Target, a DUF2624 domain-containing protein from Bacillaceae: MNFIMQQLINQKINSISKEEFLQLAEKQGYPLTSQQADSVLRILRQQTINVGNKKQVEAIINQLTNETDSYVSTTVSQLFQKYSHML

Starting minibinder: SIAAIVKEQLDGHMDTLEEILRNDPPLLKFLKRSPGMTAEEQVDKLVQAVMDHIEEQEGQDLEGNAEAQALRAEFRKRVLDFYEEVLAAN

Co-folded model of the target and the binder:
């Protein structure tokens, strides 16, 4: 992934609102409950996310699996994968 | 020279940014939706990240380099102008 594209995606992920996240997930085929979205954003907001940092991304997915459920963690993992290949 | 390296890298990043976002306007609109941040704030963060990346790659502190800072200022203007152009274009 190009460095500039990483920065654009990082800016979006680190600022995305709950409503934007729910709409994004639904558009990609992963409808989430409001509570599931709250849990995802709480975890994402614990740190500044760099999608180029594969270890950080893997740790976030593992935390989602442990603190929520596999549907939520799979949803976030697939969204990360889609955007890392988008460009 | 370090200034020549900085210029080459900034030009390359500008070219990449333009290529990606001109060829996919819906992606640009999606990425630019950042509640609570102005376009200027987003550009400033992007420019800083690029300069930090160059400093890390070259192992040199660019903050005290007047030529590098002039190139940074020119890059910032180009990115900001580009953001305003593509937002206005839809």

All structures and binding effects described here come from computation, not measurement.

## Mutant 1: H13N

Predicted affinity class for H13N: improved. In binder helix 1, H13 rests against target F3 and I4. The smaller asparagine gives up F3 but keeps I4 and hydrogen-bonds to its backbone. Binder L21 also gains target M5, and binder L46 gains target I4 and L8, suggesting a closer fit overall. This mutant becomes the incumbent.

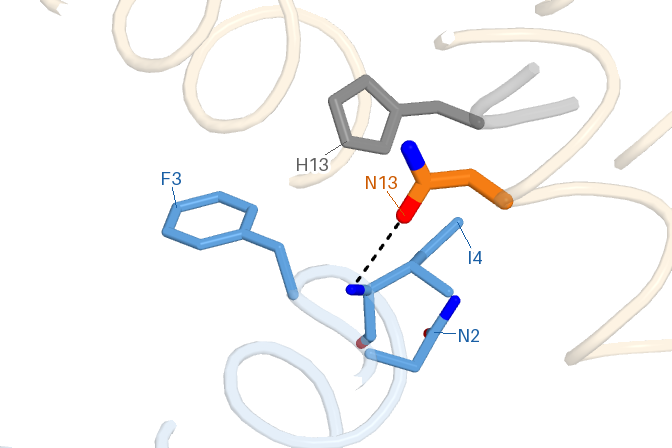
H13N near target N2, F3 and I4, with the old side chain gray, the new one orange and target residues blue. In every panel, a dashed line is a polar contact in that particular model; the text goes by what most predictions agree on, which may be fewer bonds.

## Mutant 2: L27E, L31Q, K45H

The takeaway for L27E, L31Q and K45H is that predicted binding deteriorates. In helix 2, E27 keeps the leucine's contact with target M86, but Q31 only grazes target K12, where L31 packed against both I9 and K12. Position 45, in helix 3, brushes target Q11 either way. The pose shifts, and binder N13 and R33 lose their hydrogen bonds to the target. Putting polar groups against hydrophobic side chains is a plausible cause. The incumbent stays.

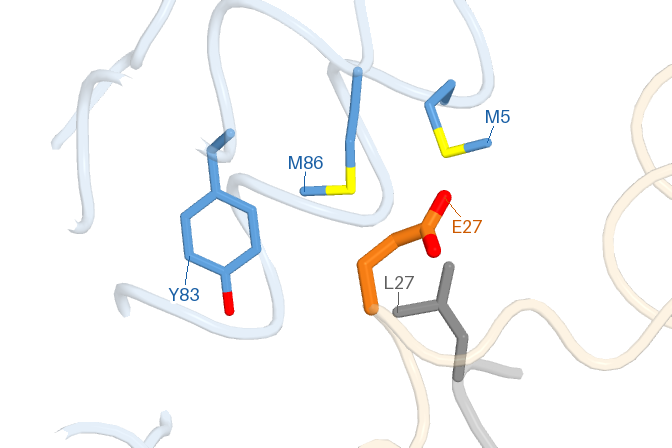
L27E beside target M5, Y83 and M86.

## Mutant 3: Q42F

Q42F is predicted to make the binder far less potent than the incumbent. Q42, in helix 3, only skims target Q11, yet with phenylalanine there the complex cannot be placed reliably. So light a contact does not explain the loss. The replacement is dropped.

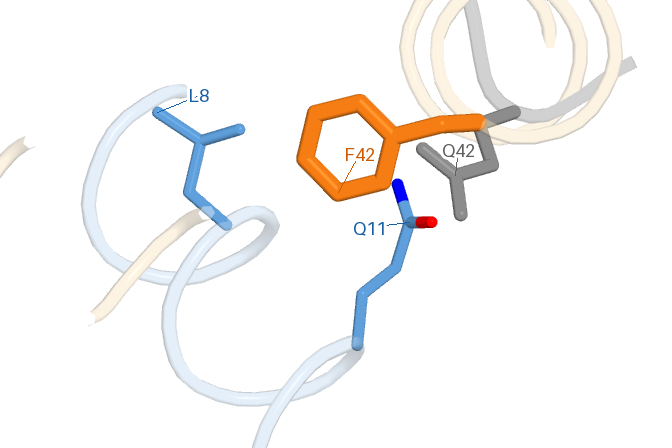
Q42F near target L8 and Q11.

## Mutant 4: L31M, R33E

Predicted affinity class for L31M with R33E: severely compromised. No dependable pose emerges. In the incumbent, L31 lies against target I9 and K12, while loop residue R33 makes a backbone hydrogen bond to target K12 and a salt bridge with target E20. Glutamate would turn that attraction into repulsion, although the more flexible methionine may also contribute. Neither is kept.

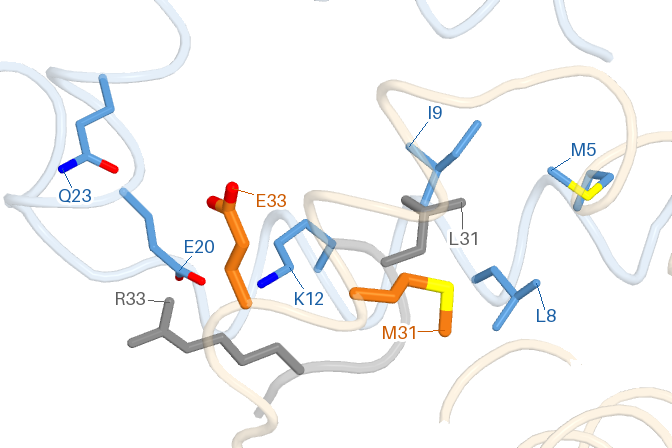
R33E and L31M laid onto the earlier pose, near target L8, I9, K12 and E20.

## Mutant 5: L21N, L31H

For L21N with L31H, the takeaway is a steep fall in predicted binding. L21, in helix 1, had covered target M5, and L31 had covered target I9 and K12. Both replacements are more polar, probably a poor match for this greasy surface, and the binding mode becomes uncertain. Their effects cannot be separated, and both are discarded.

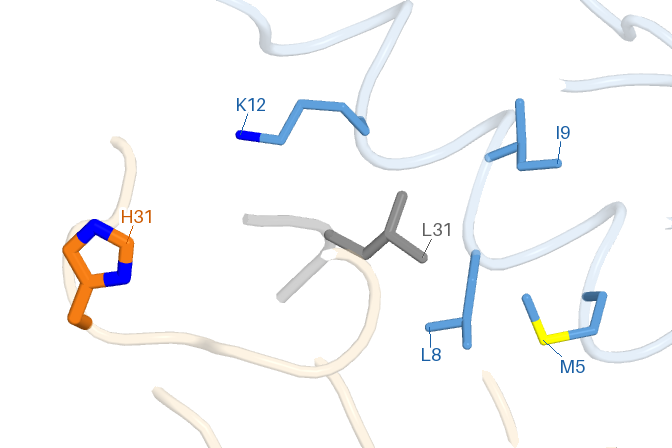
L31H laid onto the earlier pose, facing target M5, L8, I9 and K12.

## Mutant 6: F30E

F30E may leave the binder far less potent than the incumbent, according to the prediction. The ring of F30, in helix 2, packs against target K12 and L24, and its backbone hydrogen-bonds to K12. The mutant has no trustworthy pose. Glutamate keeps the backbone but removes the ring and brings negative charge near target E20, so the side chain appears essential to the fit. F30 stays.

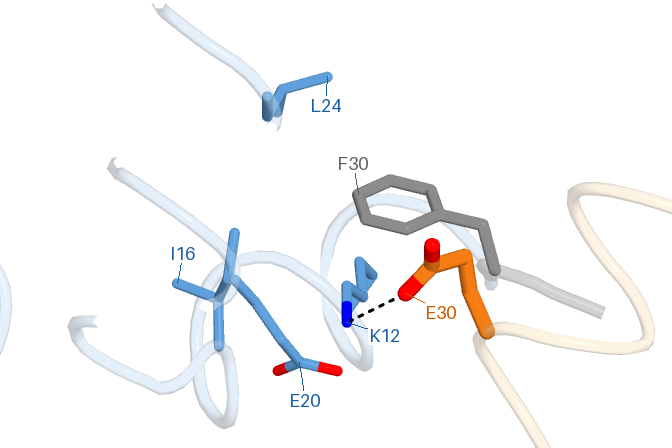
F30E among target K12, I16, E20 and L24.

## Mutant 7: L21Q, F75L

Computed affinity class for L21Q with F75L: severely compromised. Binder L21 had touched target M5, and F75, in helix 4, had touched target I4. Making one polar and the other smaller leaves the complex without a convincing arrangement. Either could weaken the interface or the binder's own helix packing. The incumbent is unchanged.

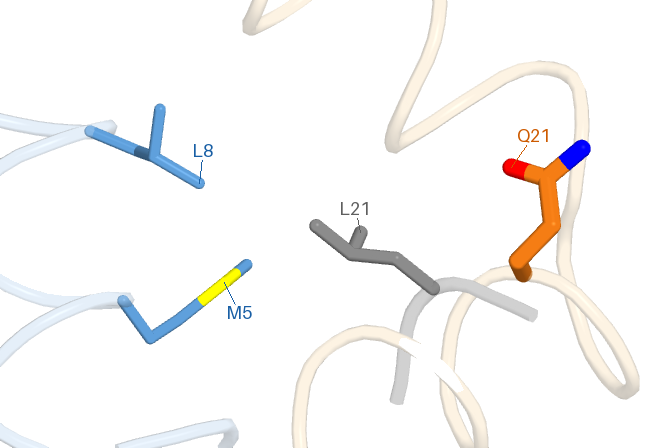
L21Q near target M5 and L8.

## Mutant 8: P35L, K45W, Y83W

The takeaway for P35L, K45W and Y83W is that modelled binding deteriorates sharply. The original binder residues make only glancing contacts: loop P35 with target S15, K45 with target Q11, and helix 4's Y83 with target L8. These do not account for the loss of a reliable pose, though added bulk or a loop freed of its proline might. None is retained.

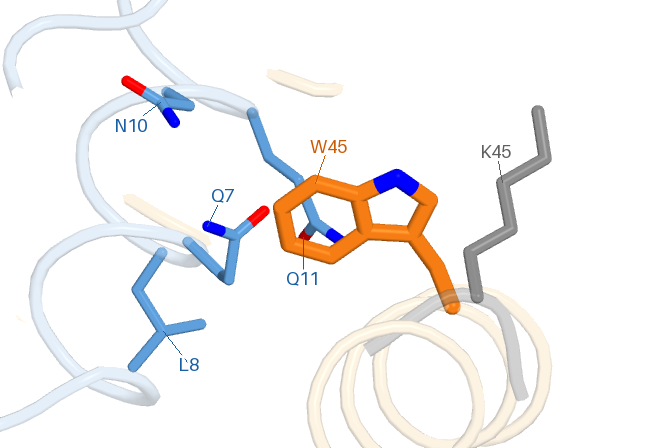
K45W laid onto the earlier pose, near target Q7, L8, N10 and Q11.

## Mutant 9: T16V, K32F

T16V and K32F together are predicted to make the binder more potent than the incumbent. In helix 1, valine gives up the threonine's hydrogen bond to target N2 but still packs there and adds target I4. In helix 2, K32 had no lasting contact, whereas F32 reaches target L8. Binder L27 gains target Y83 and binder A49 gains target F3, while binder L21 and F75 lose their contacts. Nonpolar cover for I4 and L8 probably outweighs the losses. Both replacements enter the incumbent.

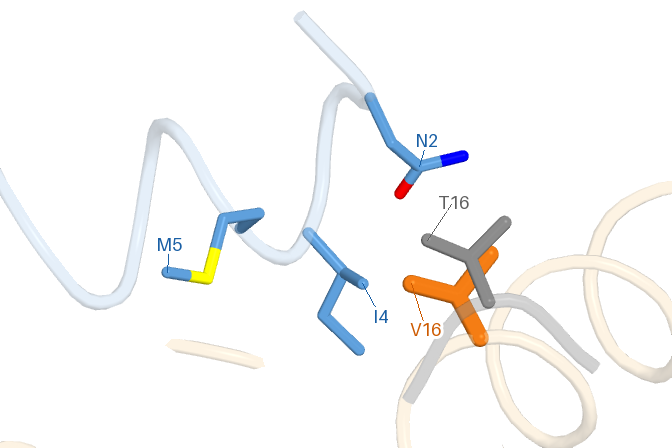
T16V beside target N2, I4 and M5.

## Mutant 10: Q42F

Predicted affinity class for Q42F on the new incumbent: essentially unaltered. Where glutamine grazed target Q11, the ring now packs against L8 and Q11, and binder L46 gains a backbone hydrogen bond to Q11. These additions bring no clear benefit, so Q42 stays. The contrast with mutant 3 shows how much a replacement can depend on the surrounding sequence.

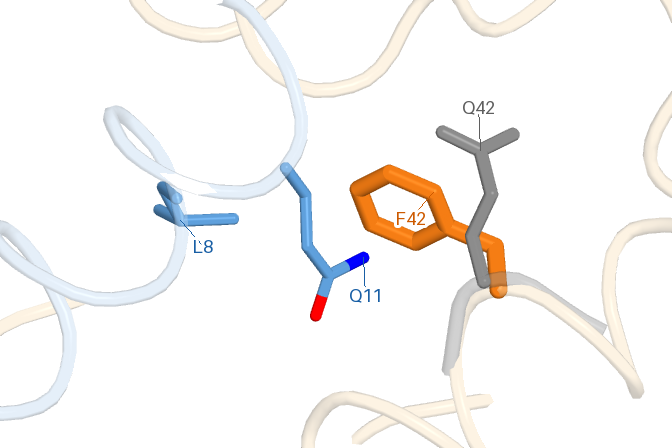
Q42F alongside target L8 and Q11.

## Mutant 11: K77Q

The takeaway for K77Q is that predicted binding holds steady. Neither residue at this helix 4 position makes a persistent target contact, which probably explains why removing the charge matters little. The incumbent keeps K77.

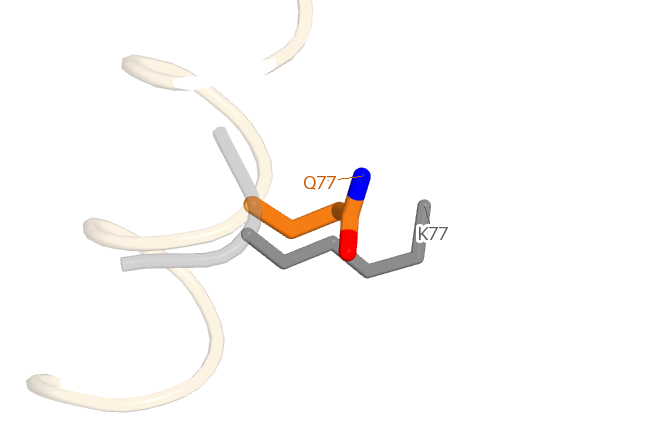
K77Q, with no target residue close enough to be drawn.

## Mutant 12: L31I, L46I, Y83M

L31I, L46I and Y83M are expected to leave the binder less potent than the incumbent. L31 by now spans target M5, L8, I9 and K12, but isoleucine reaches only L8. In helix 3, I46 keeps target I4 and trades Q7 for L8 and Q11. Binder M83 loses the tyrosine's faint contacts with target L8 and Q11. The shrunken footprint at 31 is a likely contributor, hinting that shape matters as well as hydrophobicity. All three are set aside.

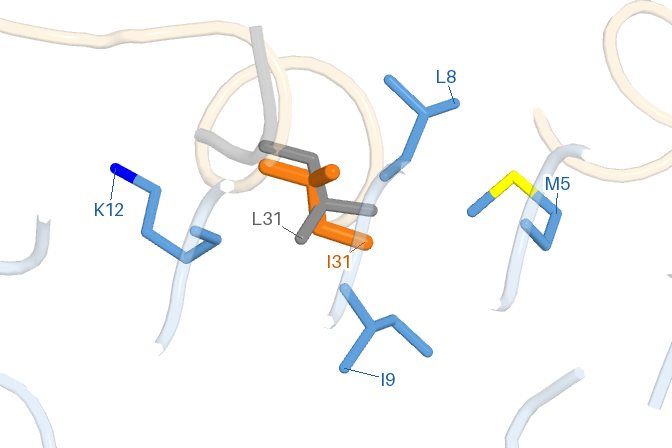
L31I facing target M5, L8, I9 and K12.

## Mutant 13: N13W, F32I, S34N

Modelled affinity class for N13W, F32I and S34N: improved. N13 at this stage only packs against target I4, and tryptophan covers F3 too. I32 has a lighter touch on target L8 than F32 had. In the loop, N34 hydrogen-bonds to target S15, which serine merely brushed. Binder V16, L46 and A49 lose target N2, I4 and F3, respectively. The larger ring or the new hydrogen bond could supply the gain, and all three replacements are carried forward.

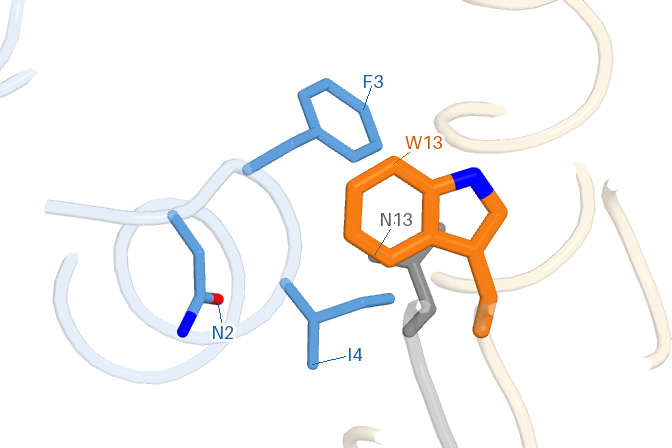
N13W near target N2, F3 and I4.

## Mutant 14: Q42F, A49S

For Q42F with A49S, the takeaway is a large drop in predicted binding. In helix 3, Q42 had skimmed target Q11 and A49 had rested against target Q7. The mutant finds no reliable pose. The echo of mutant 3 casts suspicion on F42, but these modest contacts do not settle the cause. The incumbent stands.

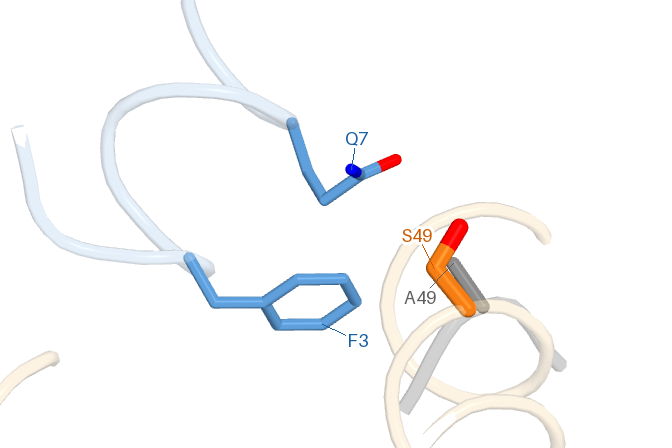
A49S laid onto the earlier pose, near target F3 and Q7.

## Mutant 15: L31K, K45R

L31K and K45R are predicted to render the binder far less potent than the incumbent. No credible pose remains. K45R conserves the charge at a position that hardly meets target Q11. L31K, however, puts a positive charge against target M5, L8, I9 and the likewise positive K12, making it the likelier cause. Neither is adopted.

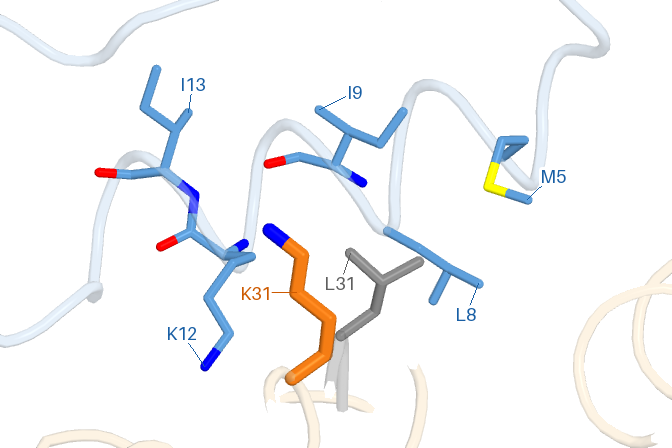
L31K laid onto the earlier pose, facing target M5, L8, I9 and K12.

## Mutant 16: W13N, L21K, A49S

Predicted affinity class for W13N, L21K and A49S: improved. Returning to N13 keeps target I4 and releases F3, which S49 now touches along with Q7. Position 21 has no stable target contact before or after, which may be why it accepts a charge. Binder V16 regains target N2 and binder L46 regains target I4, while binder N34 loses its hydrogen bond to target S15. Neither that bond nor the tryptophan seems indispensable, and A49S is tolerated in this setting. All three replacements are kept.

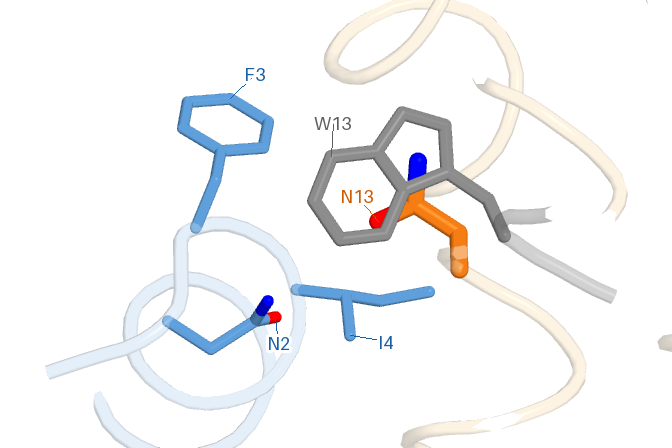
W13N near target N2, F3 and I4.

## The resulting design

Mutant 16 is the best overall, with a confidently modelled interface and far better predicted binding than the start. It carries H13N, T16V, L21K, K32I, S34N and A49S.

Final sequence: SIAAIVKEQLDGNMDVLEEIKRNDPPLLKFLIRNPGMTAEEQVDKLVQSVMDHIEEQEGQDLEGNAEAQALRAEFRKRVLDFYEEVLAAN

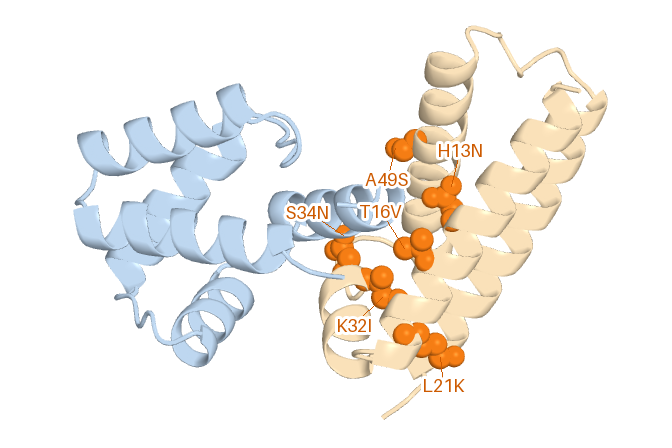
The final complex, with the target pale blue, the binder pale orange and side chains that differ from the start as orange spheres.

## What this target wants

The predictions favor nonpolar cover for the target's helical F3, I4, M5, L8 and I9. Binder V16, L17, L46 and V50 surround I4, I20 meets M5, and I32 meets L8. Binder S49, V50 and H53 contact F3, while L27 reaches target Y83 and M86.

They particularly favor leucine at binder position 31, spanning target M5, L8, I9 and K12. Every mutant replacing it fares worse, though each carries other changes. Position 30 suits an aromatic ring against target K12 and L24. Backbone hydrogen bonds from binder F30 and R33 to target K12, and from binder Q42 to target Q11, complete the interface. Binder position 13 accepts asparagine or tryptophan, and position 21 tolerates lysine once it is out of contact.

The predictions argue against polar or charged side chains at binder position 31, glutamate at 30 and probably 33 near target E20, and phenylalanine at 42, which is neutral at best.